# Fitting a nanobody to a Sphingomonas DUF3617 protein

The target was a DUF3617 family protein from Sphingomonas, possibly a single domain of it.

Target sequence: MTGRVRYAFLGVALTAAAPATLLSQIAPGLWEFSGPRNAPVRRVCLREPEVLARVEHQRRNCTQSIVRNDSITAIVDYTCPGAGFGNSKITMLTPRSMRIETQGISGEAPFAYVVQARRIGPCPAH

The site lay mostly on strands, bordered by a few loop residues. The binder was a 120-residue nanobody, and both chains are numbered sequentially here.

Starting nanobody: QVQLQESGGGLVQPGGSLRLSCAASGLTSSAITWSWYRQAPGKERELVATTLSGSGITQYADSVKGRFTISRDNAKNTVSLQMNSLKPEDTAVYYCNLAGPVRGDNYNYWGQGTQVTVSS

All structures and binding changes came from computer prediction, with no lab measurements. Each step modified the best design so far, the incumbent, and was compared with it.

## CDR3 and the base of CDR2

Step 1, D105E, came out behind in the prediction. The binder's D105 had only grazed target R37, and the longer glutamate found no lasting partner despite keeping the charge. Binder G56 also lost its backbone hydrogen bond to target D77.

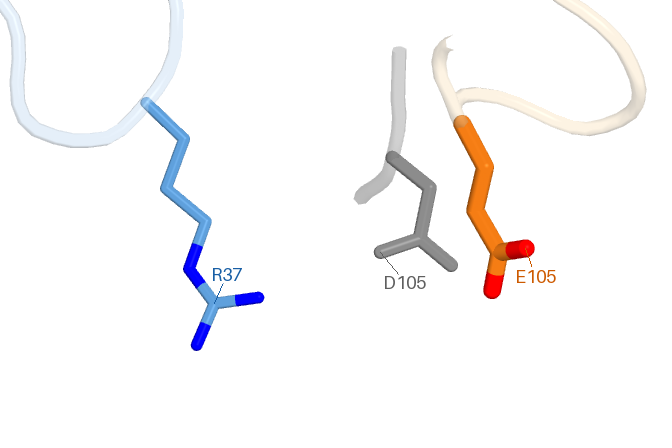
D105E near target R37, with the old side chain in gray, the new one in orange and target residues in blue. Dashes in these pictures mark polar contacts in a single prediction; a bond that most other predictions lack is treated as absent in the text.

N97H+G100R, in step 2, also came out behind. Histidine rested on target P110 as asparagine had, while arginine merely brushed target Q103 and A112. Elsewhere, binder L47 lost its hold on target E108, and binder T50 left target I105. The added bulk may have disturbed the fit, though neither edit was tested alone.

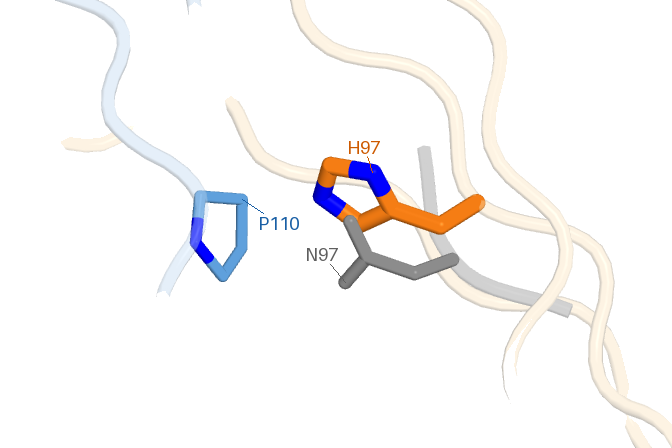
N97H beside target P110.

Step 3 tried T50E, which came out far behind in the prediction. The binder's threonine had sat against target F85 and I105, and with glutamate the complex could not be modelled reliably. Burying a charge against two hydrophobic side chains was probably too costly. The starting design remained the incumbent.

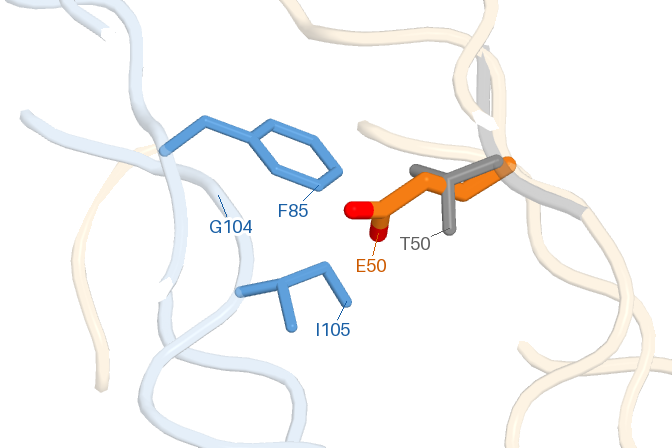
T50E overlaid on the earlier pose, with target F85, G104 and I105.

## The loops around target Q103

In step 4, A31I came out ahead in the prediction and became the incumbent. Alanine had hardly reached target Q103, whereas isoleucine lay against both Q103 and E101. Those polar side chains have carbon-rich stems, which the larger residue plausibly covered. Nearby, binder T33 traded a hydrogen bond to target Q103 for bonds to the backbone of target G104 and F111.

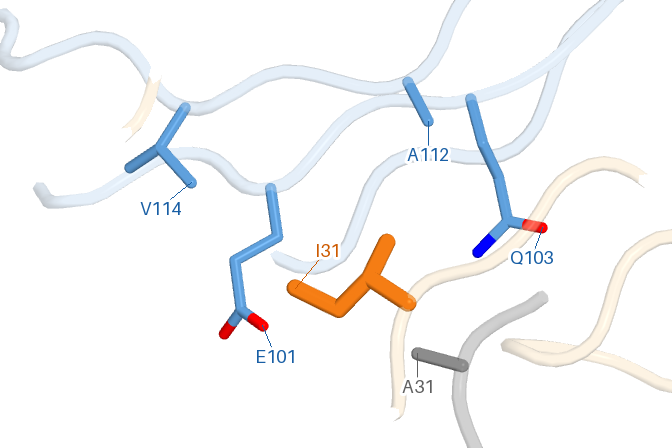
A31I with target E101, Q103, A112 and V114.

P101F+G104I came out level with the incumbent in step 5 and was not kept. The binder's proline had touched target A112, and phenylalanine spread across target E101, Q103 and A112 through V114. Isoleucine made no persistent contact. However, the pose shifted, costing binder I31 its contact with target E101 and binder T33 its new hydrogen bonds, which may have offset the extra packing.

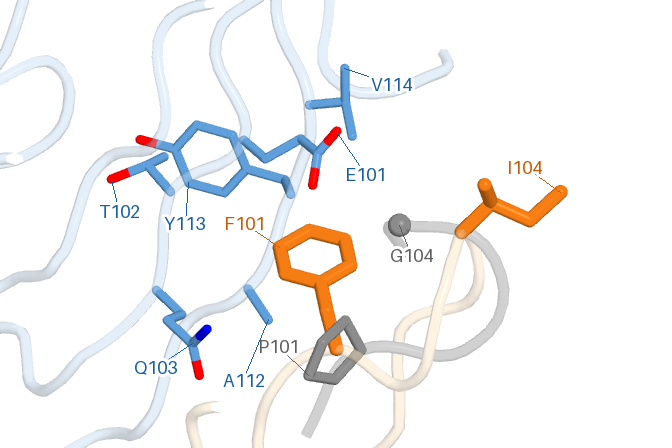
P101F+G104I with target E101 through Q103 and A112 through V114, the old binder overlaid on the new pose.

Step 6, L52E+D105L, came out far behind, with no dependable pose. Binder L52 had covered target F85, Q103 and G104, and binder D105 had by now formed a hydrogen bond to the backbone of target R37. The pair put a charge on a greasy patch and removed one beside an arginine. Either could explain the predicted loss.

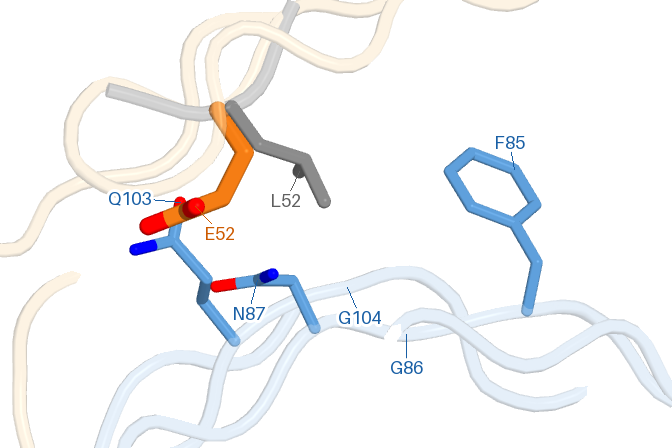
L52E overlaid on the earlier pose, with target F85 through N87, Q103 and G104.

The prediction put step 7, G104T+N108G, about even with the incumbent, which stayed. Both binder positions had only skimmed the target, and neither replacement held a contact. Binder R103 gained a salt bridge with target E56, while binder D105 and N106 loosened from target R37 and A112. CDR3 seemed to swap contacts without net benefit.

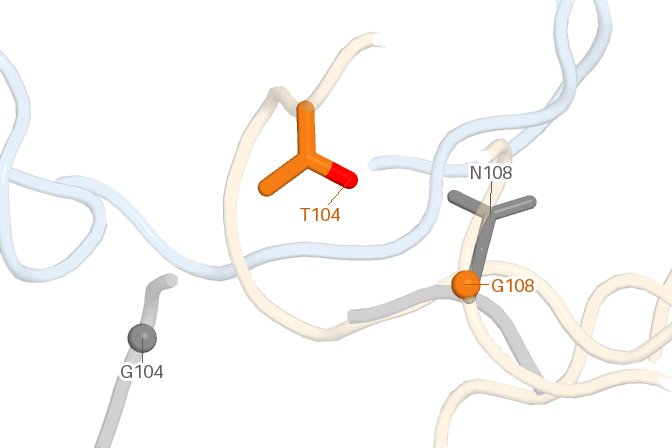
G104T+N108G, the old binder overlaid on the new pose, with no target residue near enough to draw.

## CDR1 and the CDR2 turn

T33F, in step 8, came out far behind in the prediction. The binder's threonine had nestled against target P110, hydrogen bonding to the backbone of target G104 and F111. Phenylalanine left no credible pose, probably because the space was too tight for a ring.

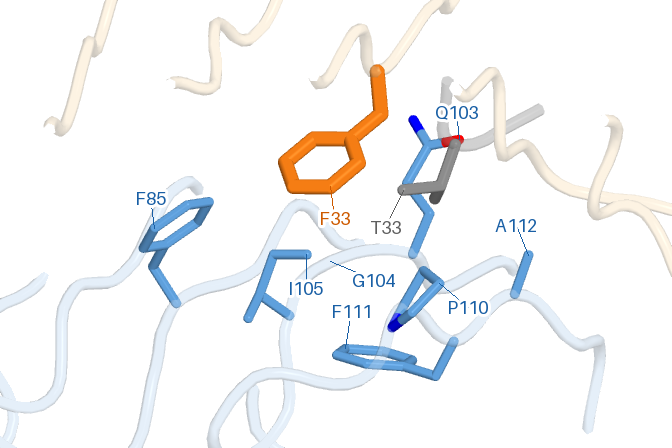
T33F among target F85, Q103 through I105 and P110 through A112.

Step 9, S53L+G54N, came out level and was set aside. Binder position 53 kept its hydrogen bond to target Q103, a backbone interaction that leucine could make as readily as serine. Position 54 lost its own bond to that residue and only grazed target I75 and N87. Binder G56 regained its bond to target D77, perhaps compensating.

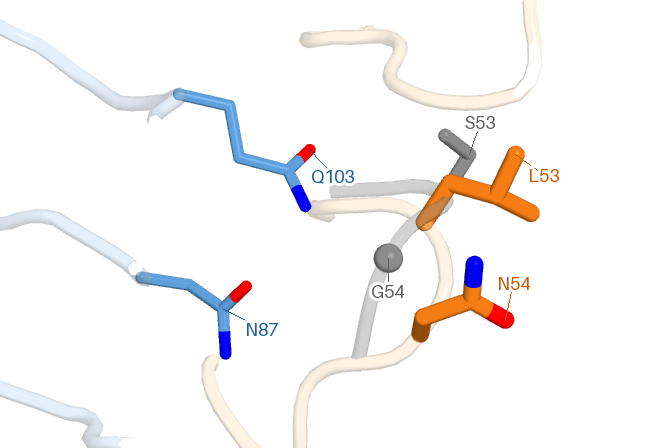
S53L+G54N beside target N87 and Q103.

With T33K, step 10 came out far behind in the prediction. No trustworthy pose emerged to replace threonine's contacts with target G104, P110 and F111. Lysine is long and charged, and its sharing phenylalanine's fate suggested that size was a common problem.

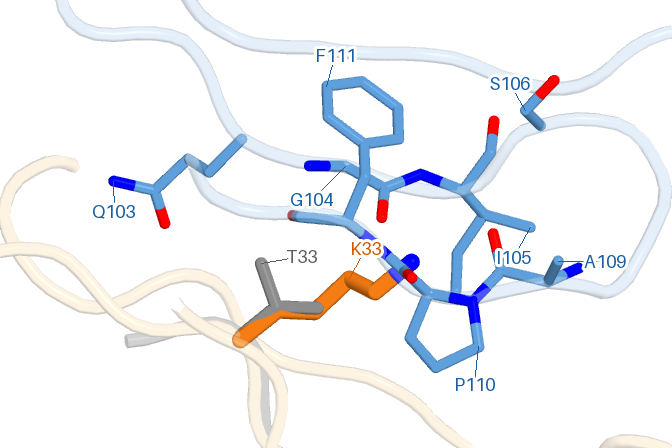
T33K overlaid on the earlier pose, with target Q103 through S106 and A109 through F111.

Step 11 combined T33V+G100A, came out ahead and took over as incumbent. Valine gave up threonine's hydrogen bonds and leaned on target Q103. Alanine, like the glycine before it, scarcely touched target A112. Valine is about threonine's size, so compactness appeared to matter more than the hydroxyl. Alanine may have steadied CDR3, but the predicted gain could not be assigned to either edit.

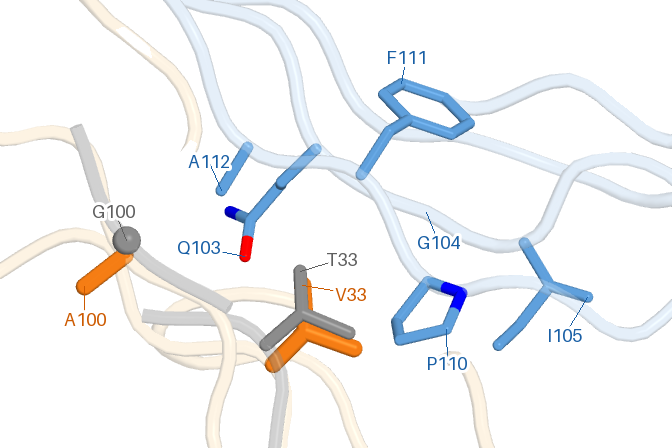
T33V+G100A with target Q103 through I105 and P110 through A112.

In step 12, I31L+P101A came out ahead in the prediction, and both edits were carried forward. Leucine preserved isoleucine's contacts with target E101 and Q103, while alanine kept proline's contact with target A112 and added Y113. Binder V33 and A99 also settled onto target P110 and F111, respectively. The pair may have let the two loops seat more closely.

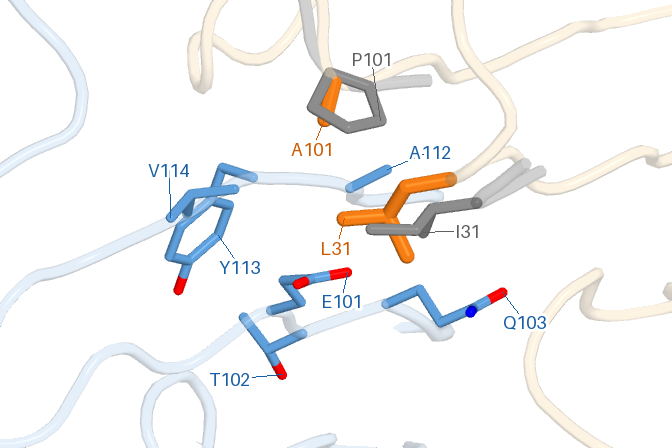
I31L+P101A with target E101 through Q103 and A112 through V114.

S53N+N108L left the prediction essentially unchanged in step 13 and was dropped. Asparagine kept the backbone bond from binder position 53 to target Q103 but lost serine's side-chain bond. Leucine packed against target P110, which binder N108 had only brushed, yet binder V33 lost contact with that same proline. The exchanges apparently balanced.

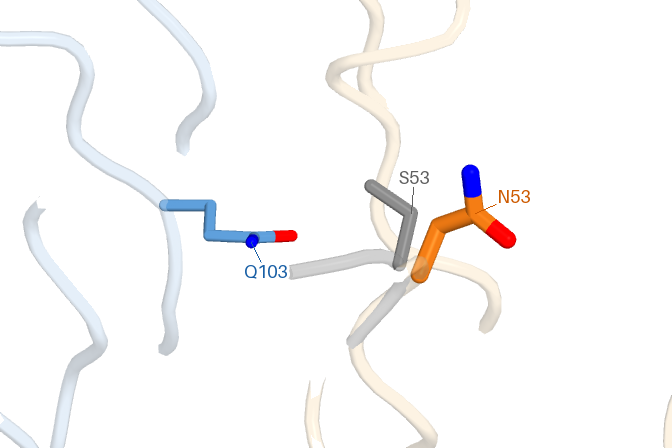
S53N beside target Q103.

Step 14, L31S+Q59I, came out behind in the prediction. Serine replaced leucine's packing on target E101 and Q103 with a hydrogen bond to Q103, and binder V33 slipped off target P110. Isoleucine lay on target F85 just as glutamine had. Position 31 was the likelier cause, consistent with step 4, although the pairing left that unproven.

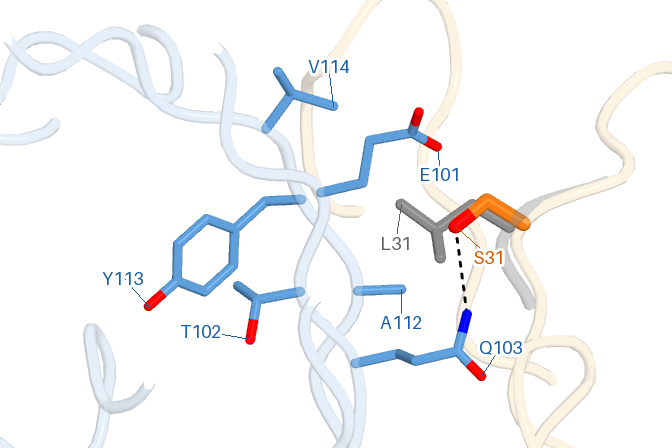
L31S with target E101 through Q103 and A112 through V114.

## CDR2 over target F85 and N87

L52F+G54K came out level in step 15, so the incumbent stood. Phenylalanine retained leucine's contacts and extended to target G86, N87 and I105. Lysine lay along target Q103 and kept the backbone bond to it, but lost the one to target N87. Binder L47 also left target E108. The patch evidently accepted a larger hydrophobic residue, without a predicted gain for the pair.

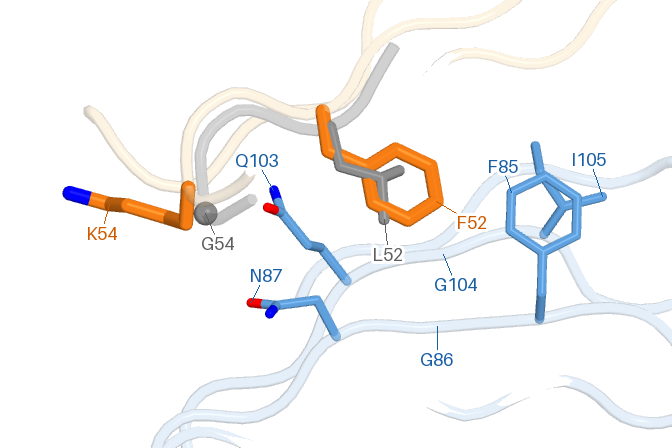
L52F+G54K with target F85 through N87 and Q103 through I105.

Step 16, G54I, came out about even in the prediction and was not adopted. Isoleucine packed against target N87 and Q103, preserving glycine's backbone bond to Q103 but not to N87. New packing may simply have made up for the lost bond.

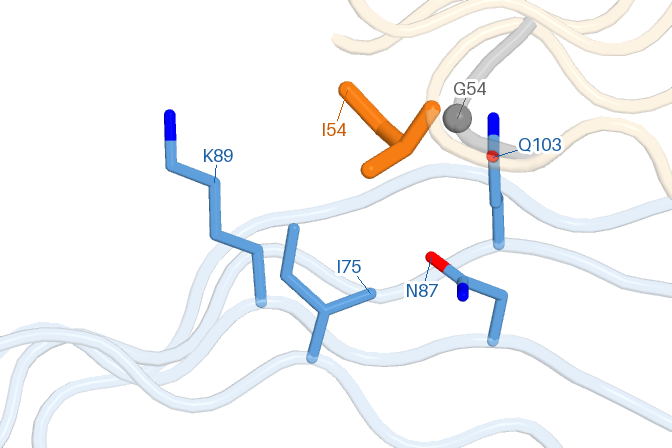
G54I with target I75, N87, K89 and Q103.

## The interface as a whole

The best design was the incumbent from step 12, carrying A31L+T33V+G100A+P101A relative to the start. It came out far ahead of the starting nanobody in the prediction, with a confidently modelled interface.

Final nanobody: QVQLQESGGGLVQPGGSLRLSCAASGLTSSLIVWSWYRQAPGKERELVATTLSGSGITQYADSVKGRFTISRDNAKNTVSLQMNSLKPEDTAVYYCNLAAAVRGDNYNYWGQGTQVTVSS

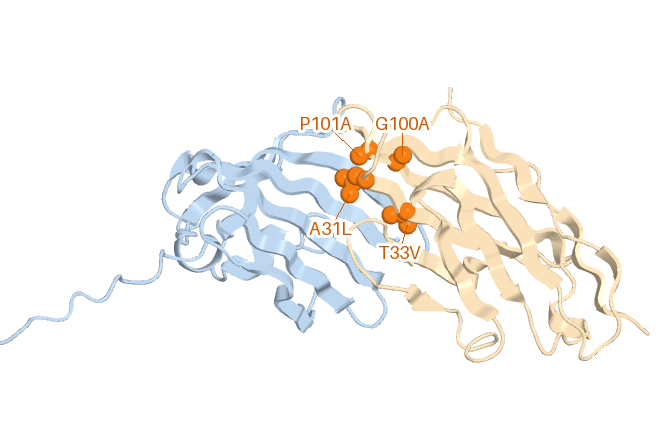
The final complex, with the target in pale blue, the binder in pale orange and side chains that differ from the start as orange spheres.

The predictions favored uncharged cover over target F85 and I105, supplied chiefly by T50 and L52 in the binder's CDR2. Both designs with glutamate at those positions fell far behind, though only T50E was tested alone. In CDR1, they favored leucine or isoleucine at 31, lying across target E101 and Q103, and a compact valine or threonine at 33. Phenylalanine and lysine at 33 were edits to avoid.

In CDR3, the favored design had alanines at 100 and 101, each introduced alongside another edit. Binder N106 hydrogen bonded to the backbone of target A112, and binder D105 formed a salt bridge with target R37. Neither design that replaced that aspartate kept pace. In the framework, Y37 and L47 held target E108.

Binder positions 53, 54, 104 and 108 tolerated the substitutions tried but offered no predicted gain. Overall, the predictions favored a close fit from small and medium nonpolar side chains, with no added charge against the hydrophobic patch and no extra bulk at 33.